# Side-chain swaps in a minibinder against a PepSY domain

A leucine on a strand of the target, the PepSY domain-containing protein from Xanthomonadales, lay within reach of both helices of a 72-residue minibinder. Nearby, the binder's first strand paired with a target strand through backbone hydrogen bonds. All structures and binding outcomes here were computed, and none was measured.

Target sequence: MSIRTTFPVLSLALFLAAGSAHAEVTLQQAIEKVQRDTGGKVLSAEPIQVGKKKIYRIKVLTRDGQVRVIQVTADDN

Starting binder: SNSFVIENPFKSPKKNRLIAKVHERLVAEAKALGMSSPEAIIKYISPKMDAVFPYIANLSDDEAEEFLKKLQ

Predicted structure:
């Protein structure tokens, strides 16, 4: 147990940092989101840089046998 | 996060089935090479899948059917 009890101040800072540290969506998170949202099988995922914005272009095979392309923004404002 | 759906890039059911078969084969190859996590597998297959998409898009339905028979 290396988690020393953090003082109440540290616990508050942890909450604020977590709330303000909405980090970039990772490739794994984007894959999991698309799988959850579609129930389908992810065929490919490609990161695309458009200026300062990062997008994952994800191709998915849906349960009805269709191939769809879904774009997931990695930067969430 | 923002996301949106771009509908069906292939109108041909045969081309969609061919894509599914290529994906199945590439996943099997990734696993045979020792990859087990979804992230490792998708990183391996993605450039190959993306190279195949335009090739399959330009096939005729007869050509797609021929490839489907060979991949069975």
């Amino acid at each position: 147990m290396s988690i020393r009890t953090t003082f109440p101040v540290l616990s508050l800072a942890l909450f604020l940092a977590a709330g303000s540290a909405h980090a970039e969506v990772t490739l794994q998170q984007a894959i999991e989101k698309v799988q959850r949202d579609t129930g389908g099988k992810v065929l490919s995922a490609e990161p695309i840089q458009v200026g300062k914005k990062k997008i994952y272009r994800i191709k998915v095979l849906t349960r009805d046998g269709q191939v769809r392309v879904i774009q997931v923004t990695a930067d969430d404002n | 996060s923002n996301s949106f759906v771009i509908e069906n890039p292939f109108k041909s059911p045969k081309k969609n089935r061919l894509i599914a078969k290529v994906h199945e084969r590439l996943v099997a190859e990734a696993k045979a090479l020792g990859m087990s996590s979804p992230e490792a597998i998708i990183k391996y297959i993605s450039p190959k899948m993306d190279a195949v998409f335009p090739y399959i898009a330009n096939l005729s339905d007869d050509e797609a059917e021929e490839f489907l028979k060979k991949l069975q």

Each round made one swap in the parent, meaning the best binder up to that point.

## Round 1: Asp50Tyr

Asp50, in the binder's second helix, hydrogen-bonded to target Ser44 and formed a salt bridge with Lys59, though it sat near the like-charged Glu46. The tyrosine variant underperformed in silico and was dropped. Its ring rested against target Glu46, which probably could not make up for the lost polar bonds.

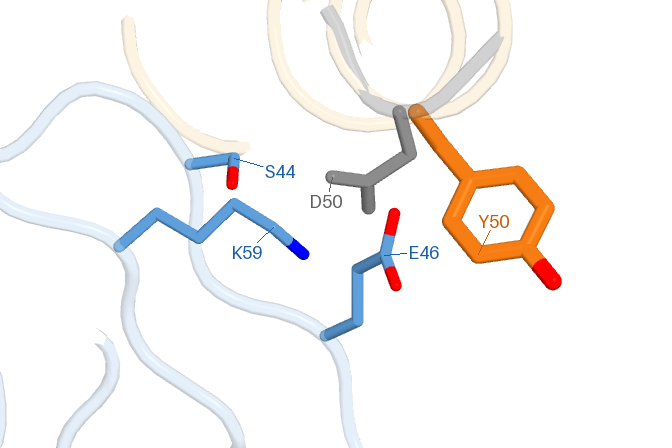
Asp50Tyr beside target Ser44, Glu46 and Lys59, with the old side chain gray, the new one orange and target residues blue. Only one of the repeated predictions is pictured each time, with dashes for its possible hydrogen bonds; the text follows the consensus of the predictions, so the two can differ.

## Round 2: His23Val

His23, in the binder's first helix, lay against target Leu43 and hydrogen-bonded to the backbone of Val42. With valine, the design was predicted to bind far worse, and the parent stayed. No reliable pose emerged, so any explanation is tentative, but valine's short side chain cannot form that hydrogen bond.

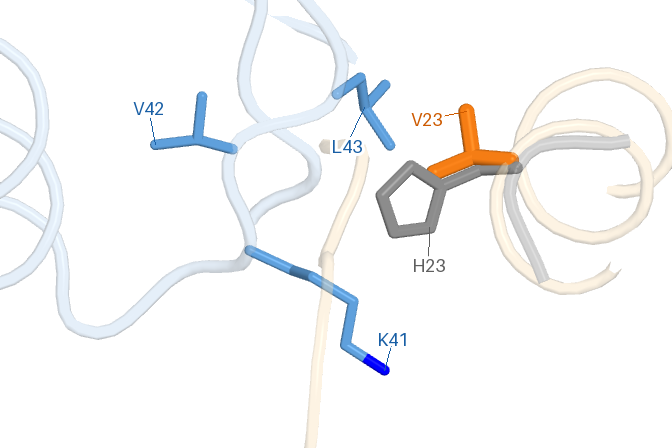
His23Val superimposed on the parent's pose, with target Lys41, Val42 and Leu43.

## Round 3: Asn2Phe

Asn2, in the binder's N-terminal loop, shared a backbone hydrogen bond with target Thr73. Phenylalanine left predicted binding about level and was not kept. The ring met target Lys33, while the backbone bond disappeared and binder Val5 lost touch with target Ile70. Gain and losses may have cancelled.

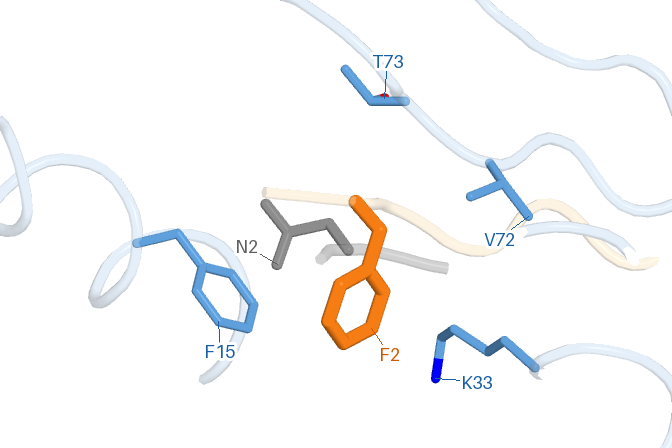
Asn2Phe with the old binder superimposed on the new pose, near target Phe15, Lys33, Val72 and Thr73.

## Round 4: Asn2Ser

The same Asn2, bonded to target Thr73, next became serine. The calculation showed no real preference, so asparagine remained. Serine preserved the backbone bond, and the two swaps together suggested that this side chain mattered little.

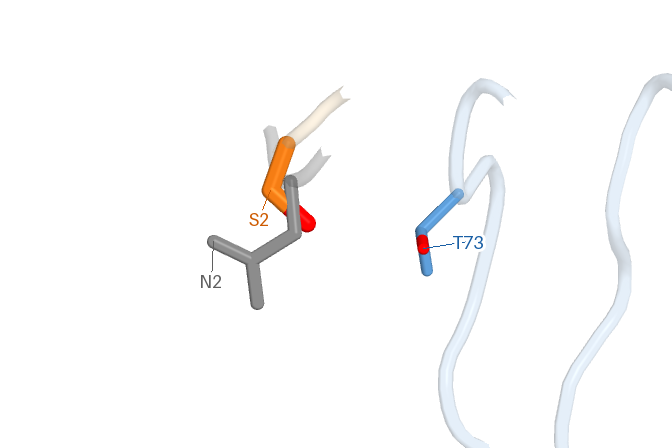
Asn2Ser next to target Thr73.

## Round 5: Ser1Tyr

The binder's terminal Ser1 only brushed the target, including Lys33, Val72 and Thr73. Tyrosine performed about equally in silico and was not adopted. It settled against target Lys33 and Val72, a gain perhaps offset by binder Val5 losing contact with target Ile70.

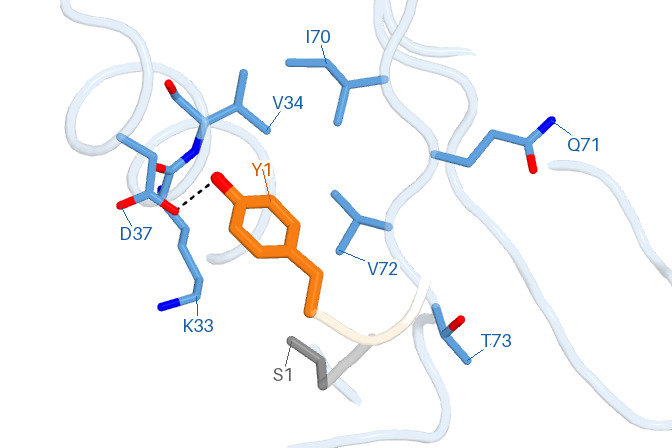
Ser1Tyr among target residues including Lys33, Ile70, Val72 and Thr73.

## Round 6: Val5Glu

Val5, on the binder's first strand, leaned on target Ile70. Glutamate was expected to enhance affinity, and this variant became the parent. Glu5 still touched Ile70, and it also lay along target Arg68 and formed a salt bridge with it. The likely benefit was a charge pair added without giving up nonpolar contact.

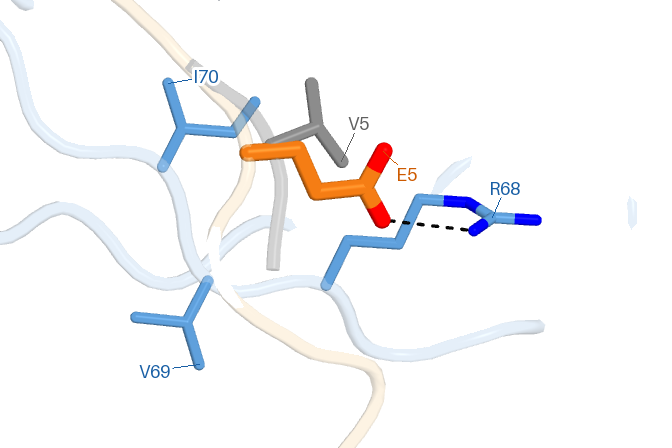
Val5Glu with target Arg68, Val69 and Ile70.

## Round 7: Ala20Val

Ala20, in the binder's first helix, grazed target Leu61. Valine was disfavored by the calculation and set aside. It made fuller contact with Leu61, but its branched side chain may have crowded a spot where the helix needed to approach closely.

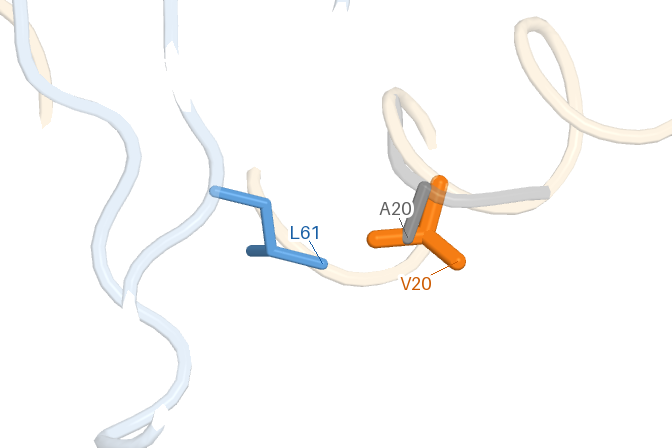
Ala20Val facing target Leu61.

## Round 8: Ile6Glu

Ile6, on the binder's first strand, touched target Val69 and Gln71 and shared a backbone hydrogen bond with Val69. The glutamate variant outperformed the parent in silico and replaced it. Glu6 retained the Val69 interactions while adding a salt bridge to target Arg57 and a hydrogen bond to Gln71. Its carboxylate apparently suited polar neighbors that isoleucine could not bond with.

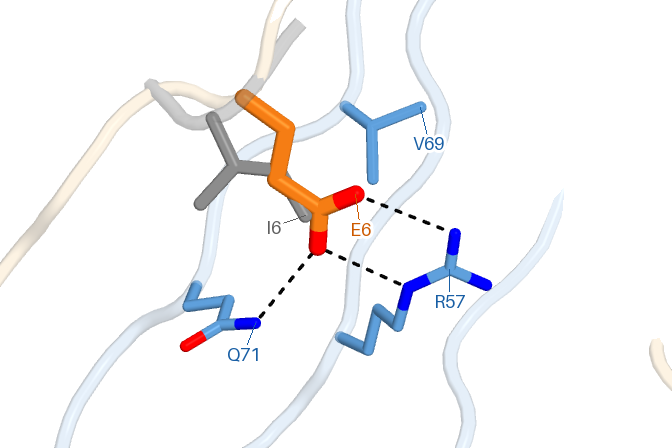
Ile6Glu with target Arg57, Val69 and Gln71.

## Round 9: Phe53Glu

Phe53, in the binder's second helix, rested on target Lys59 and Val67. Glutamate was expected to reduce affinity and was not retained. It formed a salt bridge with Lys59 but let go of Val67, which binder Asn16 now touched. A charge pair seemed a poor substitute for nonpolar packing here.

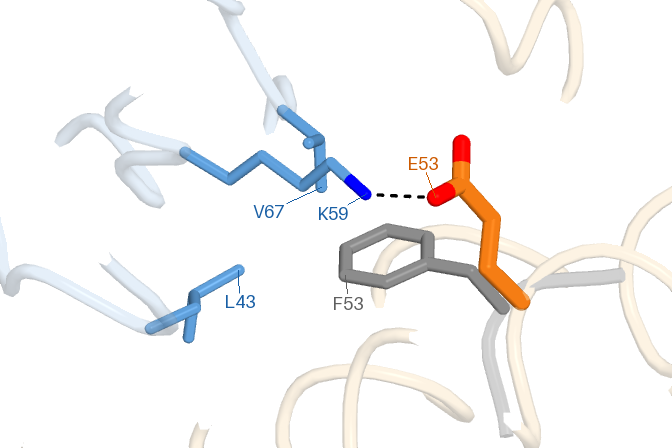
Phe53Glu near target Leu43, Lys59 and Val67.

## Round 10: Ala20Gly

Binder Ala20, still in faint contact with target Leu61, was trimmed to glycine. The modelled interface improved, and the swap was carried forward. Gly20 itself hardly met Leu61, but binder Asn16 now reached target Val67, and binder Ile19 reached target Leu43. Although glycine usually costs helix stability, removing the methyl group may have let the helix settle closer, consistent with the valine result.

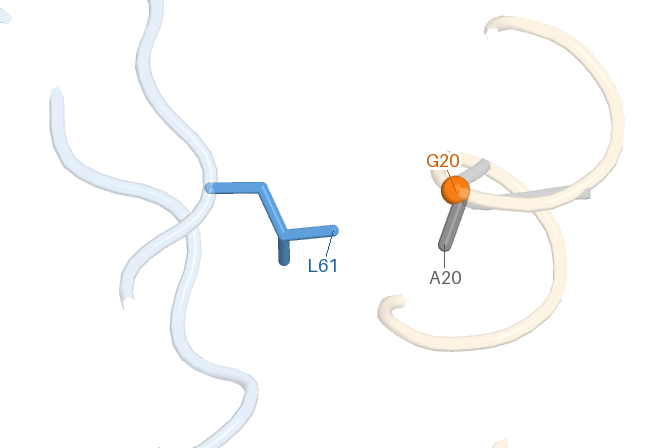
Ala20Gly facing target Leu61.

## Round 11: Phe4Glu

Phe4, on the binder's first strand, held target Gln71 through a backbone hydrogen bond. The glutamate variant was predicted to bind worse, so phenylalanine stayed. The bond survived, while target Val67 gained contacts with binder Asn8 and lost contact with binder Asn16. These shifts did not clearly explain the result, though glutamate's weaker preference for strands may have contributed.

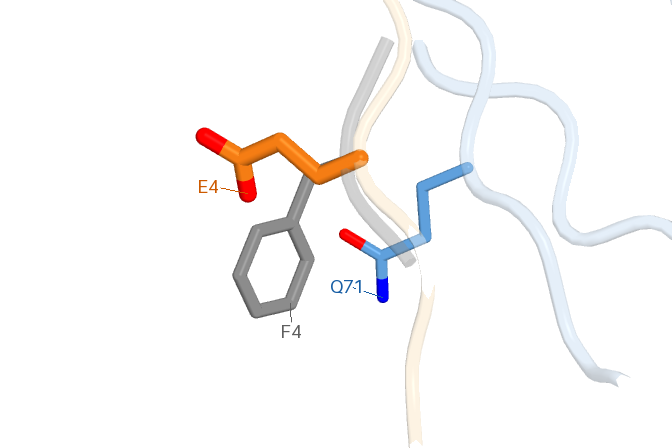
Phe4Glu beside target Gln71.

## Round 12: Glu5Lys

Binder Glu5, which touched target Ile70 and paired with Arg68, had its charge reversed with lysine. The modelled interface deteriorated, and the parent stood. Lys5 lay against target Gln71 instead. Binder Asn2 and Phe4 lost their backbone bonds to the target, and binder Ser3 left target Val72. Repulsion from Arg68 plausibly loosened the strand pairing.

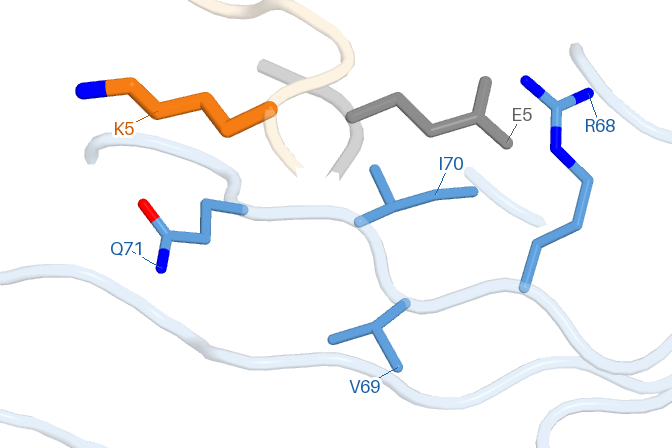
Glu5Lys with target Arg68, Val69, Ile70 and Gln71.

## Round 13: Asp50Pro

Binder Asp50, still bonded to target Ser44 and Lys59, became proline. The calculation strongly disfavored this swap, and it was discarded. Pro50 made no stable contact with the target, and binder Phe53 lost target Val67, despite added packing by binder Glu6 and Met49. Like tyrosine, proline gave up the polar bonds. Lacking a backbone amide hydrogen, it probably also disturbed the helix.

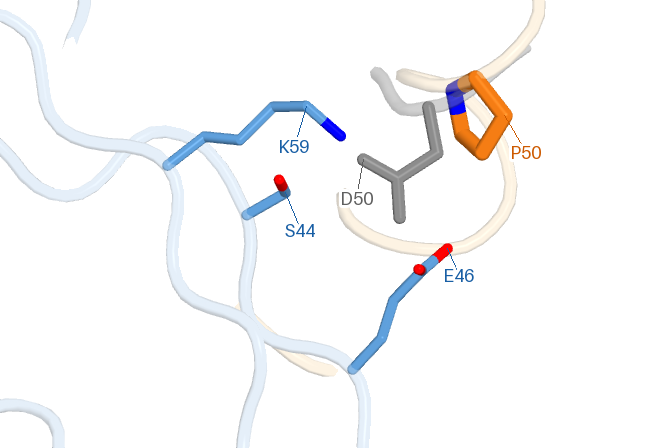
Asp50Pro beside target Ser44, Glu46 and Lys59.

## Round 14: Phe53Leu

Leucine replaced binder Phe53, whose ring spanned target Lys59 and Val67. The variant underperformed in silico and was left behind. Leu53 only skimmed Lys59, and the binder's strand lost contacts, including the hydrogen bond from Glu6 to target Gln71. Being nonpolar was apparently insufficient without the reach to span this patch.

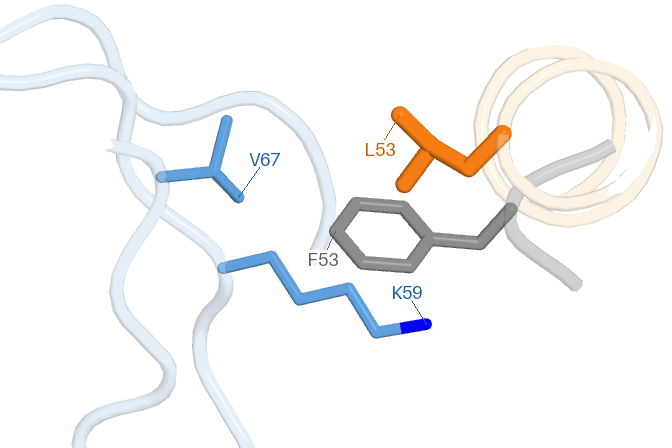
Phe53Leu near target Lys59 and Val67.

## Round 15: Glu5Arg

Binder Glu5, the partner of target Arg68 and Ile70, was swapped for arginine. This was expected to reduce affinity, so glutamate remained. Arg5 made only glancing contact with target Val69, Ile70 and Gln71, and binder residues 2 to 4 lost the same contacts as with lysine. Both results pointed to a positive charge being unwelcome beside Arg68.

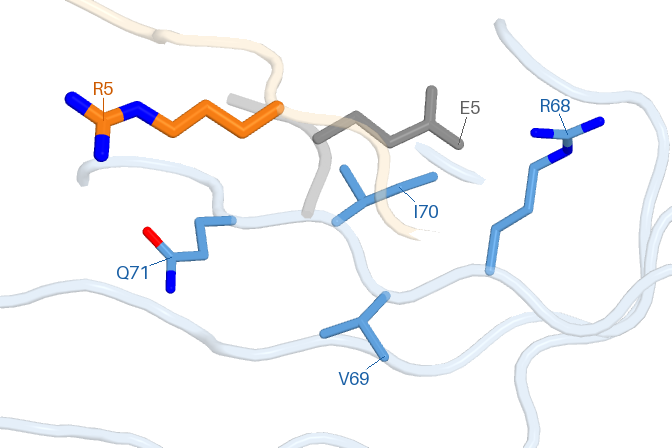
Glu5Arg with target Arg68, Val69, Ile70 and Gln71.

## Round 16: Phe53Met

Binder Phe53, seated on target Lys59 and Val67, became methionine. The variant was predicted to bind better and became the parent. Met53 kept both partners and also reached target Leu43. Elsewhere, binder Glu6 lay against target Arg57 and binder Asn8 engaged target Val67 and Val69, while binder Pro9 and Asn16 gave up some packing. A long, flexible, nonpolar chain probably fitted this patch better than a rigid ring, a shorter leucine or a charged glutamate.

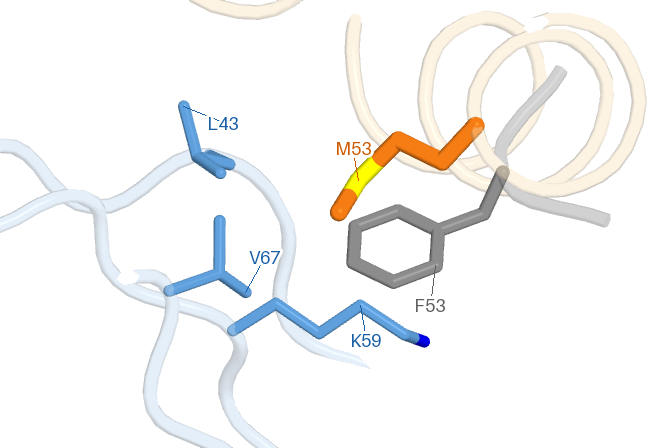
Phe53Met near target Leu43, Lys59 and Val67.

## Round 17: Met49Phe

Met49, in the binder's second helix, sat against target Leu43. With phenylalanine the modelled interface deteriorated sharply, and methionine was retained. The ring touched target Leu43 and Ser44, but binder Met53 lost target Leu43 and Val67, and binder Asn8 lost target Val69. The bulky ring may have displaced Met53, one helical turn away.

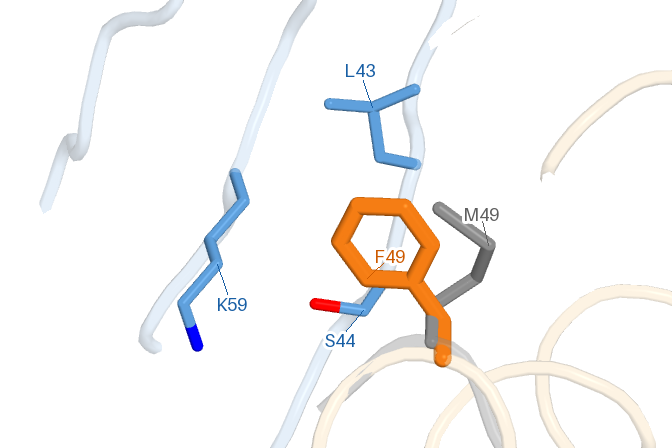
Met49Phe with target Leu43, Ser44 and Lys59.

## The design with Val5Glu, Ile6Glu, Ala20Gly and Phe53Met

The best design of the series came from round 16. It carried these four swaps and was predicted to bind far better than the starting binder.

Final binder: SNSFEEENPFKSPKKNRLIGKVHERLVAEAKALGMSSPEAIIKYISPKMDAVMPYIANLSDDEAEEFLKKLQ

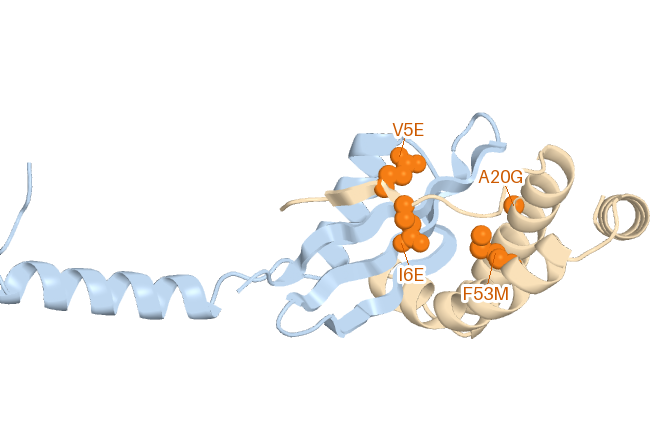
The final complex, with the target pale blue, the binder pale orange and side chains that differ from the start as orange spheres.

## What the predictions favored

Along the binder's strand, the predictions favored backbone pairing with target Val69, Gln71 and Thr73, supported by glutamates at binder positions 5 and 6 facing target Arg68 and Arg57. Position 4 did better with phenylalanine than glutamate, while the swaps at positions 1 and 2 made little difference.

In the helices, the favored arrangement gathered binder Ile19, His23, Met49 and Met53 around target Leu43, with glycine at binder position 20 leaving room near target Leu61. Polar anchors flanked this patch: binder His23 bonded to the backbone of target Val42, and binder Asp50 to target Ser44 and Lys59. Binder Ile42 and Ser46 also contacted the target but were never varied.

The calculations argued against positive charge at binder position 5, added bulk at 20, tyrosine at 50, and a shorter or acidic side chain at 53. The swaps most strongly disfavored were valine at 23, proline at 50 and phenylalanine at 49.